An arginine sits on an exposed strand of the target, an anti-anti-sigma factor from Actinomycetospora, where its backbone is free to pair with another chain. Beside the strand run a helix and a loop that carries another arginine. The binder is a nanobody of 116 residues, numbered sequentially along the chain and not by an antibody scheme. All structures and outcomes here come from computation, and none from experiment.

Target sequence: MDVHPRAVRIRMYGDLDAGAAPRLHRVLTDTIAQVVEGPRTSVVRMTIDLEAVDLLAAAGMTVLLRARGVAESHGLDWVVCVNPRGRRALTMAGLDGALLLRR

Starting nanobody: EVKLVESGGGLVQPGGSLRLSCAASGSIFIMSVMGWYRQTPGKQRDLVADIRIDGSTRYGDSVKGRFTISRDNTKNTVYLQMNSLKPEDTAVYYCYGWDSEDFIYWGQGTQVTVSS

The predicted pose of the binder on its target:
């Protein structure tokens, strides 16, 4: 019996560009499904660890935004961790408020 | 980098059997949960089976009694014995694992095709 909030963490590597977008989409949607129906149904937070990501491109940002919407529709908190390059990319795109604000 | 590597898929006739394996490499932790989801074209993903480190298991309704999941903790490997295979079992089977630090990992998938 688990009475404390739990998190799921996903670590990504390499470039999150148009070529990686389908895999990123699959990983995120499958993880949300796991949280909803899987062995860890007490999860209340989804943490996306992008600190090892070399390039965070617009296609990757789009997938992250869509997945955040799906996660929030299931009551999950959404947290993204980025390295300094990723933070600059999000800021230049105007998406740092949309992707980094929630804990 | 932690990687999940699936093997054992292929083509089999109805009523046949296959054994899938999935090994977690690069992890310093024994996985707390390992298991399988499958993707049928045009359908939502289904839970197939998963197994916790203590040996407790969970099965999807459509595979109960036909599939058996097991694990070897010394190799960080999960196995899926699939018996009495049916055409509706045709799918891409994705291994997944949770480590003790709450990270989840996904394999690239292995194709299983059941057809005469």
């Amino acid at each position: 019996m688990d009475v404390h909030p739990r998190a799921v963490r996903i670590r990504m590597y390499g470039d999150l560009d148009a070529g990686a977008a389908p895999r990123l989409h699959r990983v995120l949607t499958d993880t949300i499904a796991q949280v909803v129906e899987g062995p860890r149904t007490s999860v209340v937070r989804m943490t996306i660890d992008l600190e090892a990501v070399d390039l965070l491109a617009a296609a990757g940002m789009t997938v992250l935004l869509r997945a955040r919407g799906v996660a929030e529709s299931h009551g999950l908190d959404w947290v993204v961790c980025v390295n300094p390059r990723g933070r600059r990319a999000l800021t230049m795109a105007g998406l740092d408020g949309a992707l980094l604000l929630r804990r | 980098e932690v990687k999940l590597v699936e093997s054992g898929g292929g083509l089999v006739q109805p009523g046949g059997s296959l054994r899938l394996s999935c090994a977690a490499s690069g992890s310093i932790f024994i996985m707390s949960v390992m298991g399988w989801y499958r993707q049928t074209p045009g359908k939502q993903r289904d839970l197939v089976a998963d197994i916790r480190i203590d040996g407790s298991t969970r099965y999807g309704d459509s595979v109960k009694g036909r599939f058996t999941i097991s694990r070897d903790n010394t190799k960080n490997t999960v196995y899926l014995q699939m018996n009495s295979l049916k055409p509706e079992d045709t799918a891409v089977y994705y291994c997944y694992g949770w480590d003790s630090e709450d990270f989840i990992y996904w394999g690239q998938g292995t194709q299983v095709t059941v057809s005469s």

In the starting model, CDR3 residues D102 and I104 form backbone hydrogen bonds with the strand arginine, the target's R9. Between them, F103 lies against the target's R9, I10 and R11. The binder's W98 meets the target's V8, Q34 and R40, while framework residues R45 and W106 rest on the helix around the target's D30.

Trial 1. The takeaway for R58M+Y96S+E101K is that predicted binding deteriorates sharply. In the starting design, the binder's R58 (CDR2) rests on the target's P39, Y96 (CDR3) lies against its Q34, and E101 (CDR3) grazes its R9. The variant cannot be placed reliably, so its new contacts are unknown. Serine removes a ring and lysine brings positive charge near an arginine, but no one change can be blamed.

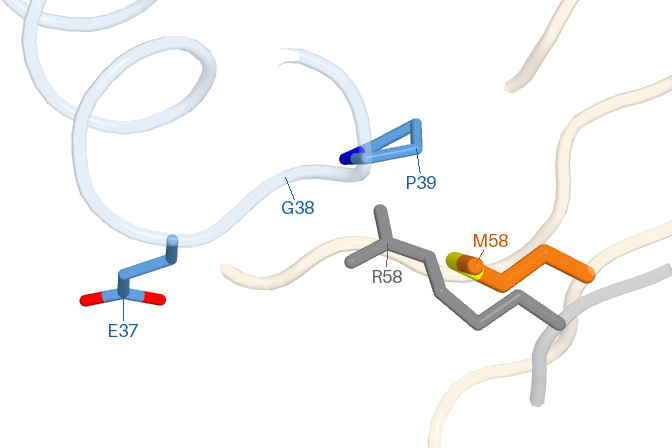
R58M near the target's E37, G38 and P39, with the old side chain in gray, the new one in orange and target residues in blue. Here and below, any dashes link polar atoms that lie close in one sampled model; the description keeps to bonds found in a majority of the models.

Trial 2. R58Y on this binder is predicted to hold the target far more loosely. This single change is enough to leave the model without a dependable pose. Tyrosine often stacks well on proline, but a rigid ring may fit beside the target's P39 less easily than a flexible arginine does. The starting design stays.

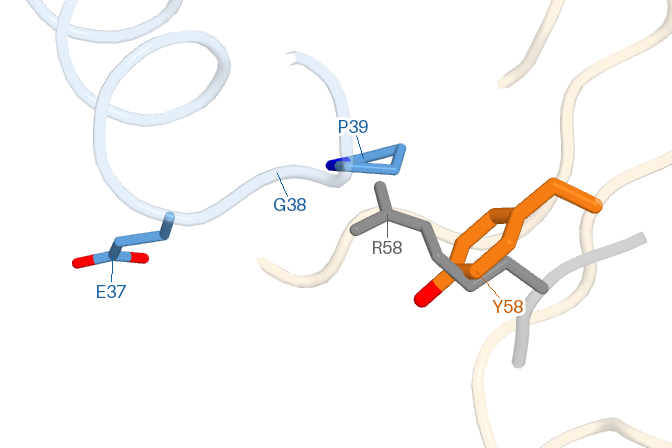
R58Y beside the target's E37, G38 and P39.

Trial 3. Versus the best design so far, V33Y+F103Y is predicted to bind better. In CDR1, V33 has no lasting contact, whereas the longer Y33 reaches the target's R40. In CDR3, Y103 keeps the ring contacts with the target's R9, I10 and R11 and adds hydrogen bonds to its R11 and D49. Tyrosine plausibly suits both spots, since its ring can lie along an arginine and its hydroxyl can engage charged neighbors. Their separate shares are unknown, and both are carried forward.

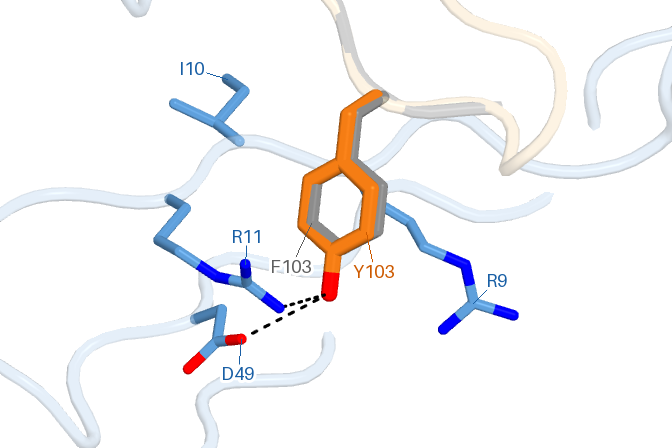
F103Y among the target's R9, I10, R11 and D49.

Trial 4. With Y33F+R58F+I104F, modelled binding comes out much weaker than for the best design so far. No convincing pose emerges. The binder's I104 had been tucked against the target's V8, T31 and Q34, where phenylalanine may be too bulky. However, the variant also loses the hydroxyl at 33 and puts a ring at 58, where tyrosine alone was already damaging.

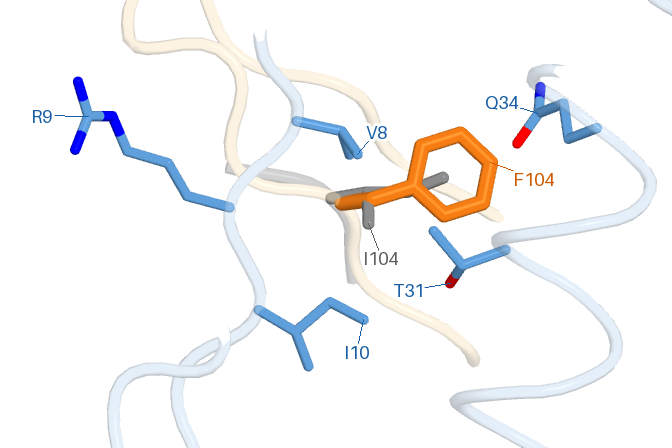
I104F laid onto the earlier design's pose, with the target's V8, R9, I10, T31 and Q34.

Trial 5. Predicted binding with Y96R+D102S+I104L worsens greatly. The changes replace the binder's Y96, which hydrogen-bonds to the target's Q34, and both residues that pair with the backbone of its R9. Serine and leucine could in principle keep that pairing, while arginine at 96 adds positive charge facing an arginine-rich site. With the binder's position uncertain, the cause stays open.

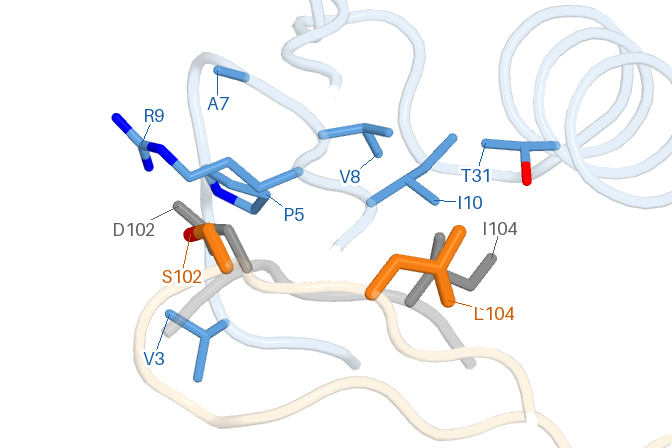
I104L and D102S alongside the target's P5, A7, V8, R9, I10 and T31.

Trial 6. The computed outcome of Y33D+R58Y+Y103R is a strongly destabilized complex. The binder gives up the rings that lie on the target's R40 and R9, and the model settles on no clear arrangement. Arginine at 103 would probably be repelled by the target's R9 and R11, although R58Y could explain the loss by itself.

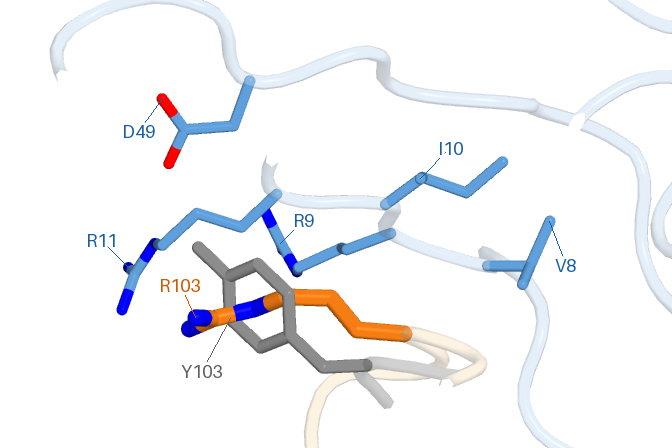
Y103R laid onto the earlier design's pose, near the target's R9, R11 and D49.

Trial 7. For R58V+Y96S+Y103D, predicted binding deteriorates severely. Three large side chains become small ones where the binder had met the target's P39, Q34 and strand, and no trustworthy pose remains. Aspartate might seem a good partner for the target's R9 and R11, but it lacks the flat surface of tyrosine and could sit close to the target's like-charged D49.

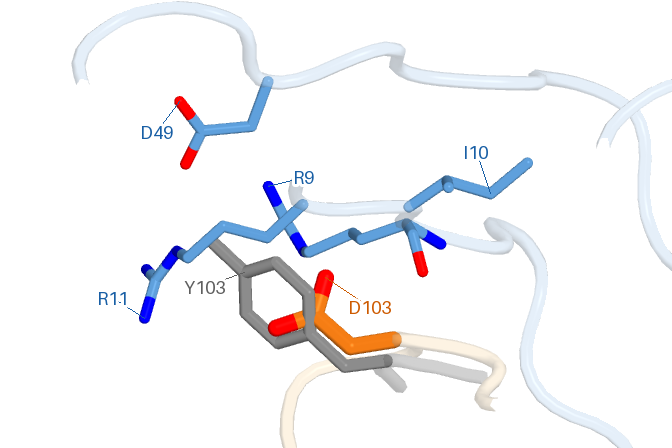
Y103D laid onto the earlier design's pose, with the target's R9, I10, R11 and D49.

Trial 8. The binder with R58L+E101D is expected to bind far more loosely. Before the changes, its R58 touches the target's P39 and its E101 makes a hydrogen bond, involving backbone, with the target's R9. Afterwards the placement is unreliable. Both substitutions look modest, and the contacts do not explain so large a drop.

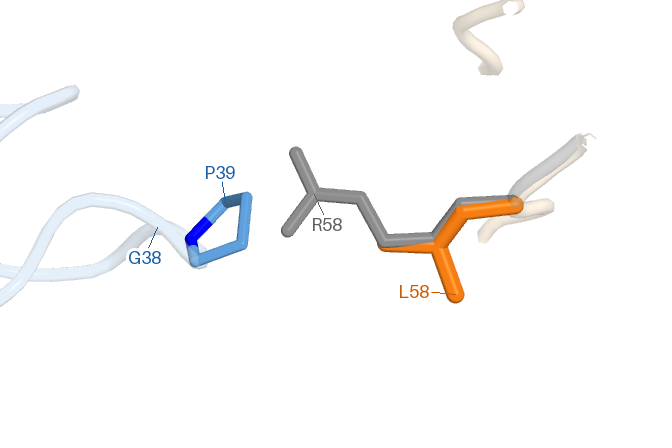
R58L laid onto the earlier design's pose, next to the target's G38 and P39.

Trial 9. Against the best design so far, E101W+Y103D binds much worse in the prediction. The model again fails to dock the binder with any certainty. Losing the ring and hydroxyl of Y103 at the target's R9, R11 and D49 is a plausible cause, though a bulky tryptophan at 101 could also disturb CDR3.

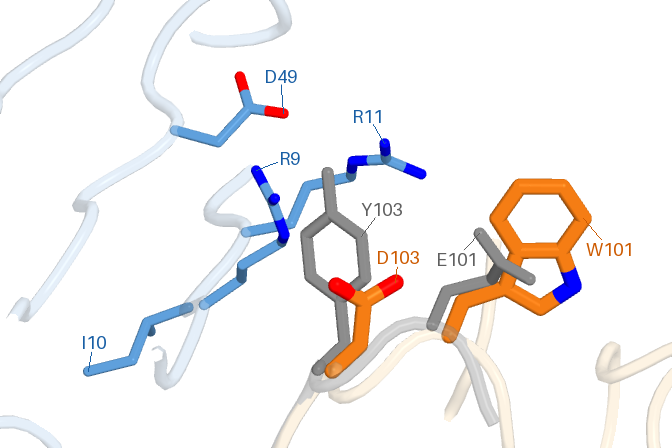
Y103D and E101W laid onto the earlier design's pose, by the target's R9, I10, R11 and D49.

Trial 10. With R52K, predicted binding comes out about equal to the best design so far. Neither side chain at this CDR2 position makes a persistent contact, and the positive charge is preserved. The binder's W106 picks up a contact with the target's Q34 to no evident benefit. The change is not kept.

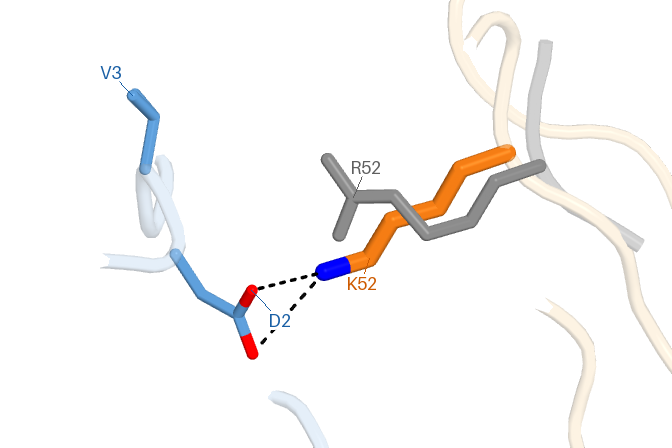
R52K near the target's D2 and V3.

Trial 11. Modelled binding with D50E improves. The binder's D50, in CDR2, has no stable partner, but E50 forms a salt bridge with the target's R40. One extra methylene apparently brings the same charge within reach. The gain comes even though the binder's Y96 loses its hydrogen bond to the target's Q34. D50E joins the best design so far.

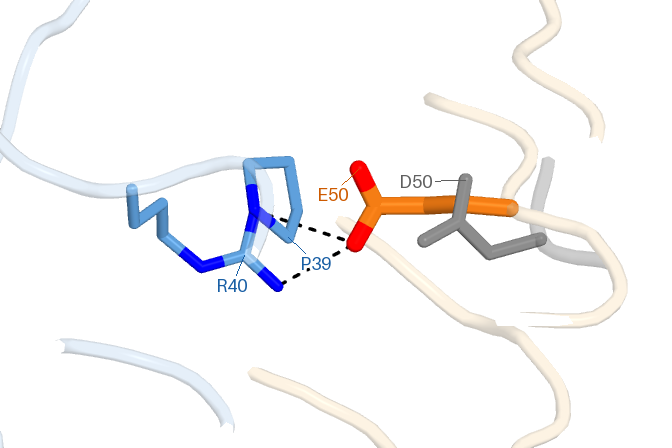
D50E with the target's P39 and R40.

Trial 12. I104L is computed to destabilize the complex. Leucine keeps the backbone bond to the target's R9 and the contacts with its V8 and T31, and even adds one with its I10. The contacts therefore do not account for the loss, and touching more of the target is no guarantee of a better fit. The change is set aside.

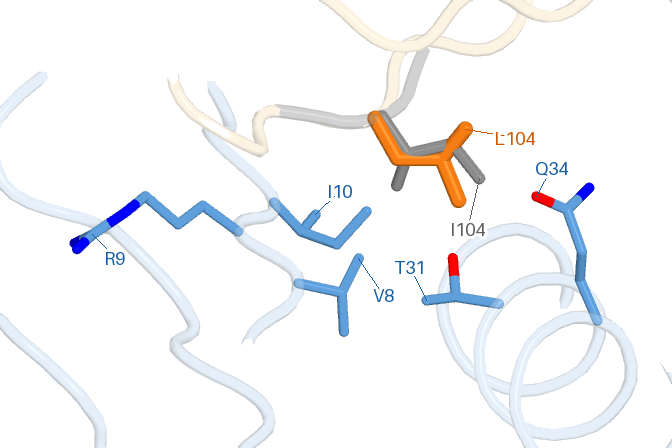
I104L among the target's V8, R9, I10, T31 and Q34.

Trial 13. The takeaway for F29S+R52K+I104L is that predicted binding improves. L104 makes the same contacts as in trial 12. Position 29, in CDR1, stays off the target before and after, and K52 gives up the faint touch that R52 has on the target's V3. Alone, I104L was unfavorable and R52K was neutral in an earlier background, so the gain may come from F29S or from the combination. No new contact explains it. All three are carried forward.

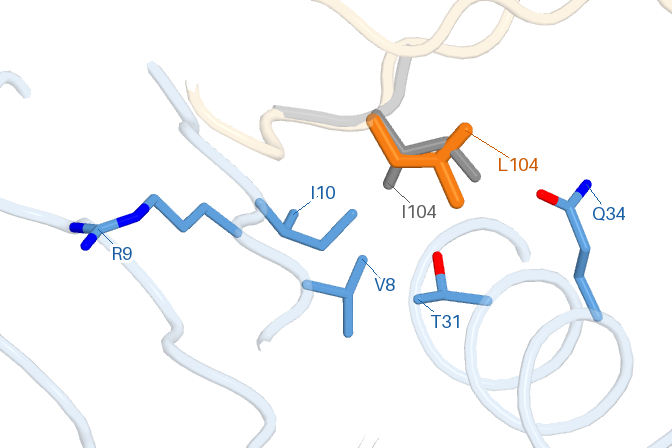
I104L with the target's V8, R9, I10, T31 and Q34.

Trial 14. With D102L+Y103F+L104D, the binder is predicted to grip the target far more loosely. The whole segment that pairs with the target's R9 is rewritten, and no credible pose results. Phenylalanine cannot make the hydroxyl bonds to the target's R11 and D49, though the starting design manages without them. Pressing an aspartate against the target's hydrophobic V8 and I10 is probably more costly.

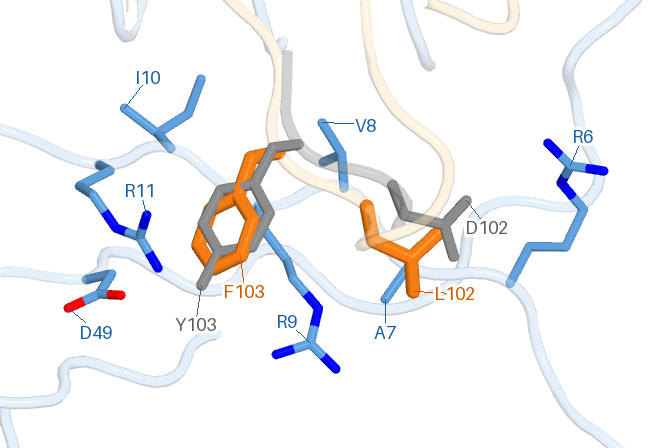
D102L and Y103F laid onto the earlier design's pose, along the target's strand from R6 to R11 and its D49.

Trial 15. Versus the best design so far, D102I+Y103S is expected to bind far worse. Its position on the target is unresolved. Serine retains a hydroxyl at 103 but is probably too short to cover the target's R9 and R11 or reach its D49. Isoleucine also replaces a small polar residue at the backbone pairing, and the two effects cannot be separated.

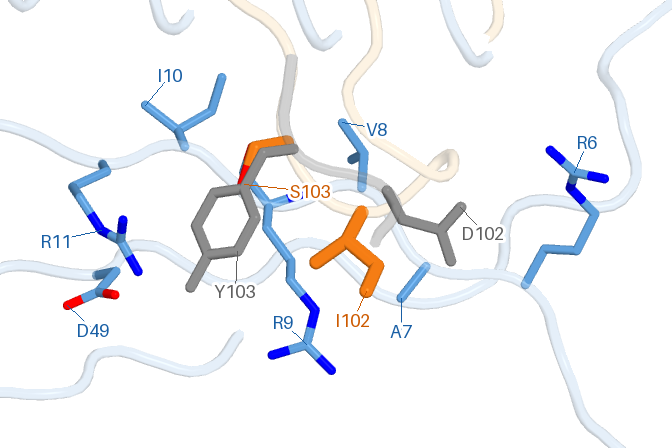
D102I and Y103S laid onto the earlier design's pose, beside the target's R6 to R11 and D49.

Trial 16. With R58L+E101L+D102N, computed binding comes out stronger than for the best design so far. L58 keeps the contact with the target's P39, and N102 keeps the backbone bond to its R9. L101 only brushes that arginine, losing the hydrogen bond of E101. Elsewhere, the binder's R45 no longer sits against the target's R26, which may relieve repulsion. R58L also appears in trial 8, so its effect evidently depends on the surrounding sequence, or the loss there lies with E101D. All three changes are kept, with none singled out.

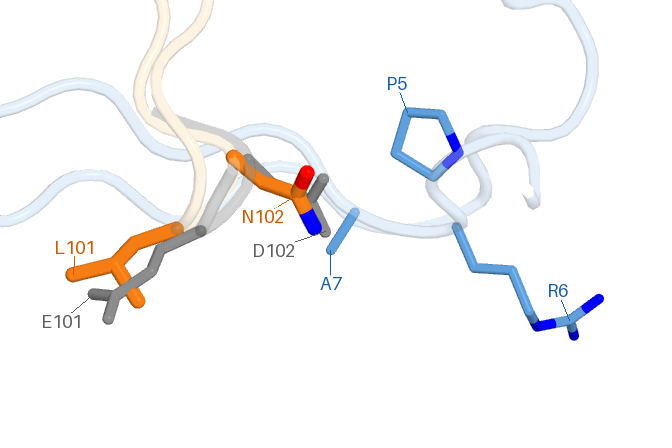
D102N and E101L near the target's P5, R6 and A7.

Trial 17. Predicted binding with Y33I+E50D+N102D worsens markedly. Neither I33 nor D50 reaches the target's R40, so both the ring contact and the salt bridge disappear. D102 gains a salt bridge with the target's R9 and touches its P5, but the pose shifts. The binder's W98 loses its hydrogen bond to the target's Q34, and W106 loses contact with the target's R23 and V27. Releasing R40 plausibly lets the binder slip, consistent with trial 11.

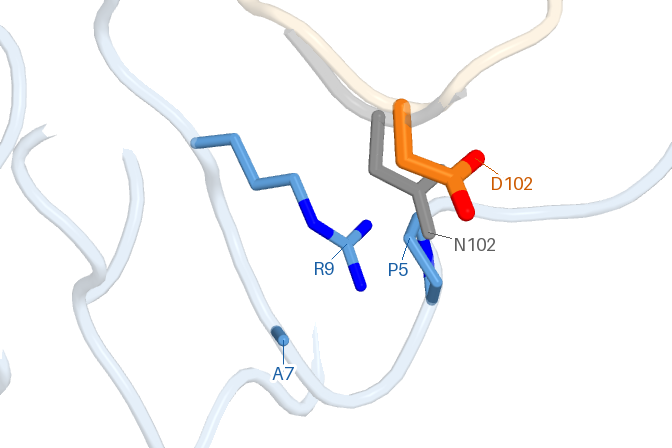
N102D with the target's P5, A7 and R9.

Trial 18. In the model, Y33D+E50N+L101E destabilizes the complex. The salt bridge to the target's R40 passes from binder position 50 to D33, while N50 leans on the target's P39. E101 regains its hydrogen bond to the target's R9. The binder's N102 gains one to the target's R40, and W98 trades packing on the target's P5 for its Q34. These polar contacts apparently do not make up for the tyrosine and glutamate that held R40 together, and the variant is dropped.

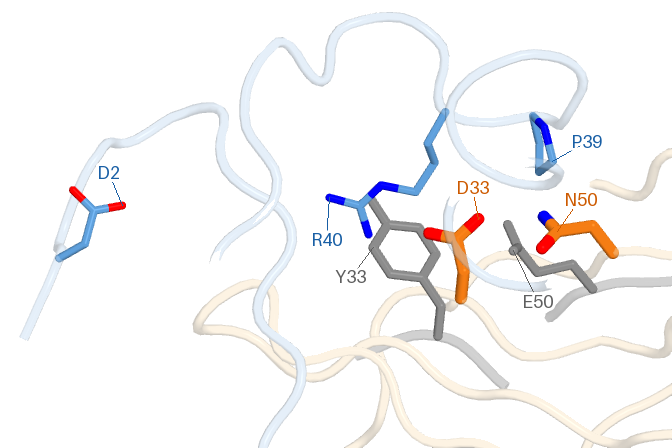
Y33D and E50N near the target's D2, P39 and R40.

The best design overall is the one from trial 16, carrying F29S+V33Y+D50E+R52K+R58L+E101L+D102N+F103Y+I104L. It is predicted to bind far better than the start, with a confidently modelled interface. In this final model, the binder's K52 also forms a salt bridge with the target's D2.

Final nanobody: EVKLVESGGGLVQPGGSLRLSCAASGSISIMSYMGWYRQTPGKQRDLVAEIKIDGSTLYGDSVKGRFTISRDNTKNTVYLQMNSLKPEDTAVYYCYGWDSLNYLYWGQGTQVTVSS

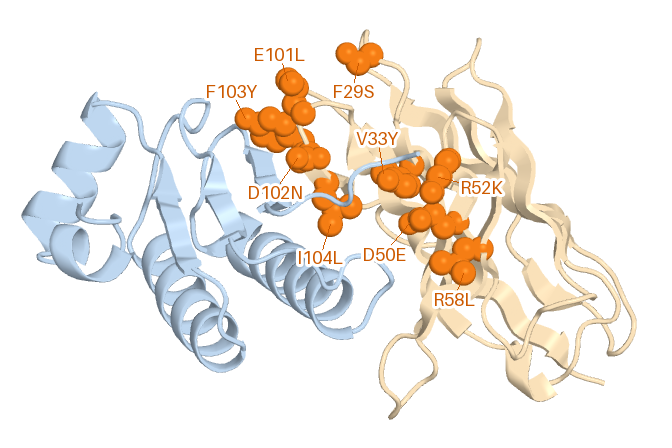
The whole final complex, with the target in pale blue, the binder in pale orange and the side chains that differ from the start as orange spheres.

For this target, the predictions favor a CDR3 that pairs with the backbone of the target's R9 through positions 102 and 104. The better designs have asparagine or aspartate at 102, an aliphatic side chain at 104 against the target's V8 and T31, and tyrosine at 103 to cover its R9 and bond to its R11 and D49. At the target's R40, they combine a ring at binder position 33 with an acid long enough to reach from position 50. The helix is held by the binder's Y37, Y96, W98 and W106 around the target's Q34, and by a salt bridge from the binder's R45 to the target's D30. These recur in the better designs, though none is tested alone.

The predictions disfavor a ring at binder position 58, where arginine or, in a suitable background, leucine can rest on the target's P39. They also disfavor shortening the acid at 50. Variants that remove the ring at 96 or 103, or put an aromatic or acidic residue at 104, all fare poorly, although always alongside other changes. Acids placed near the target's arginines do not reliably improve predicted binding, and they seem most useful when they add to the existing packing.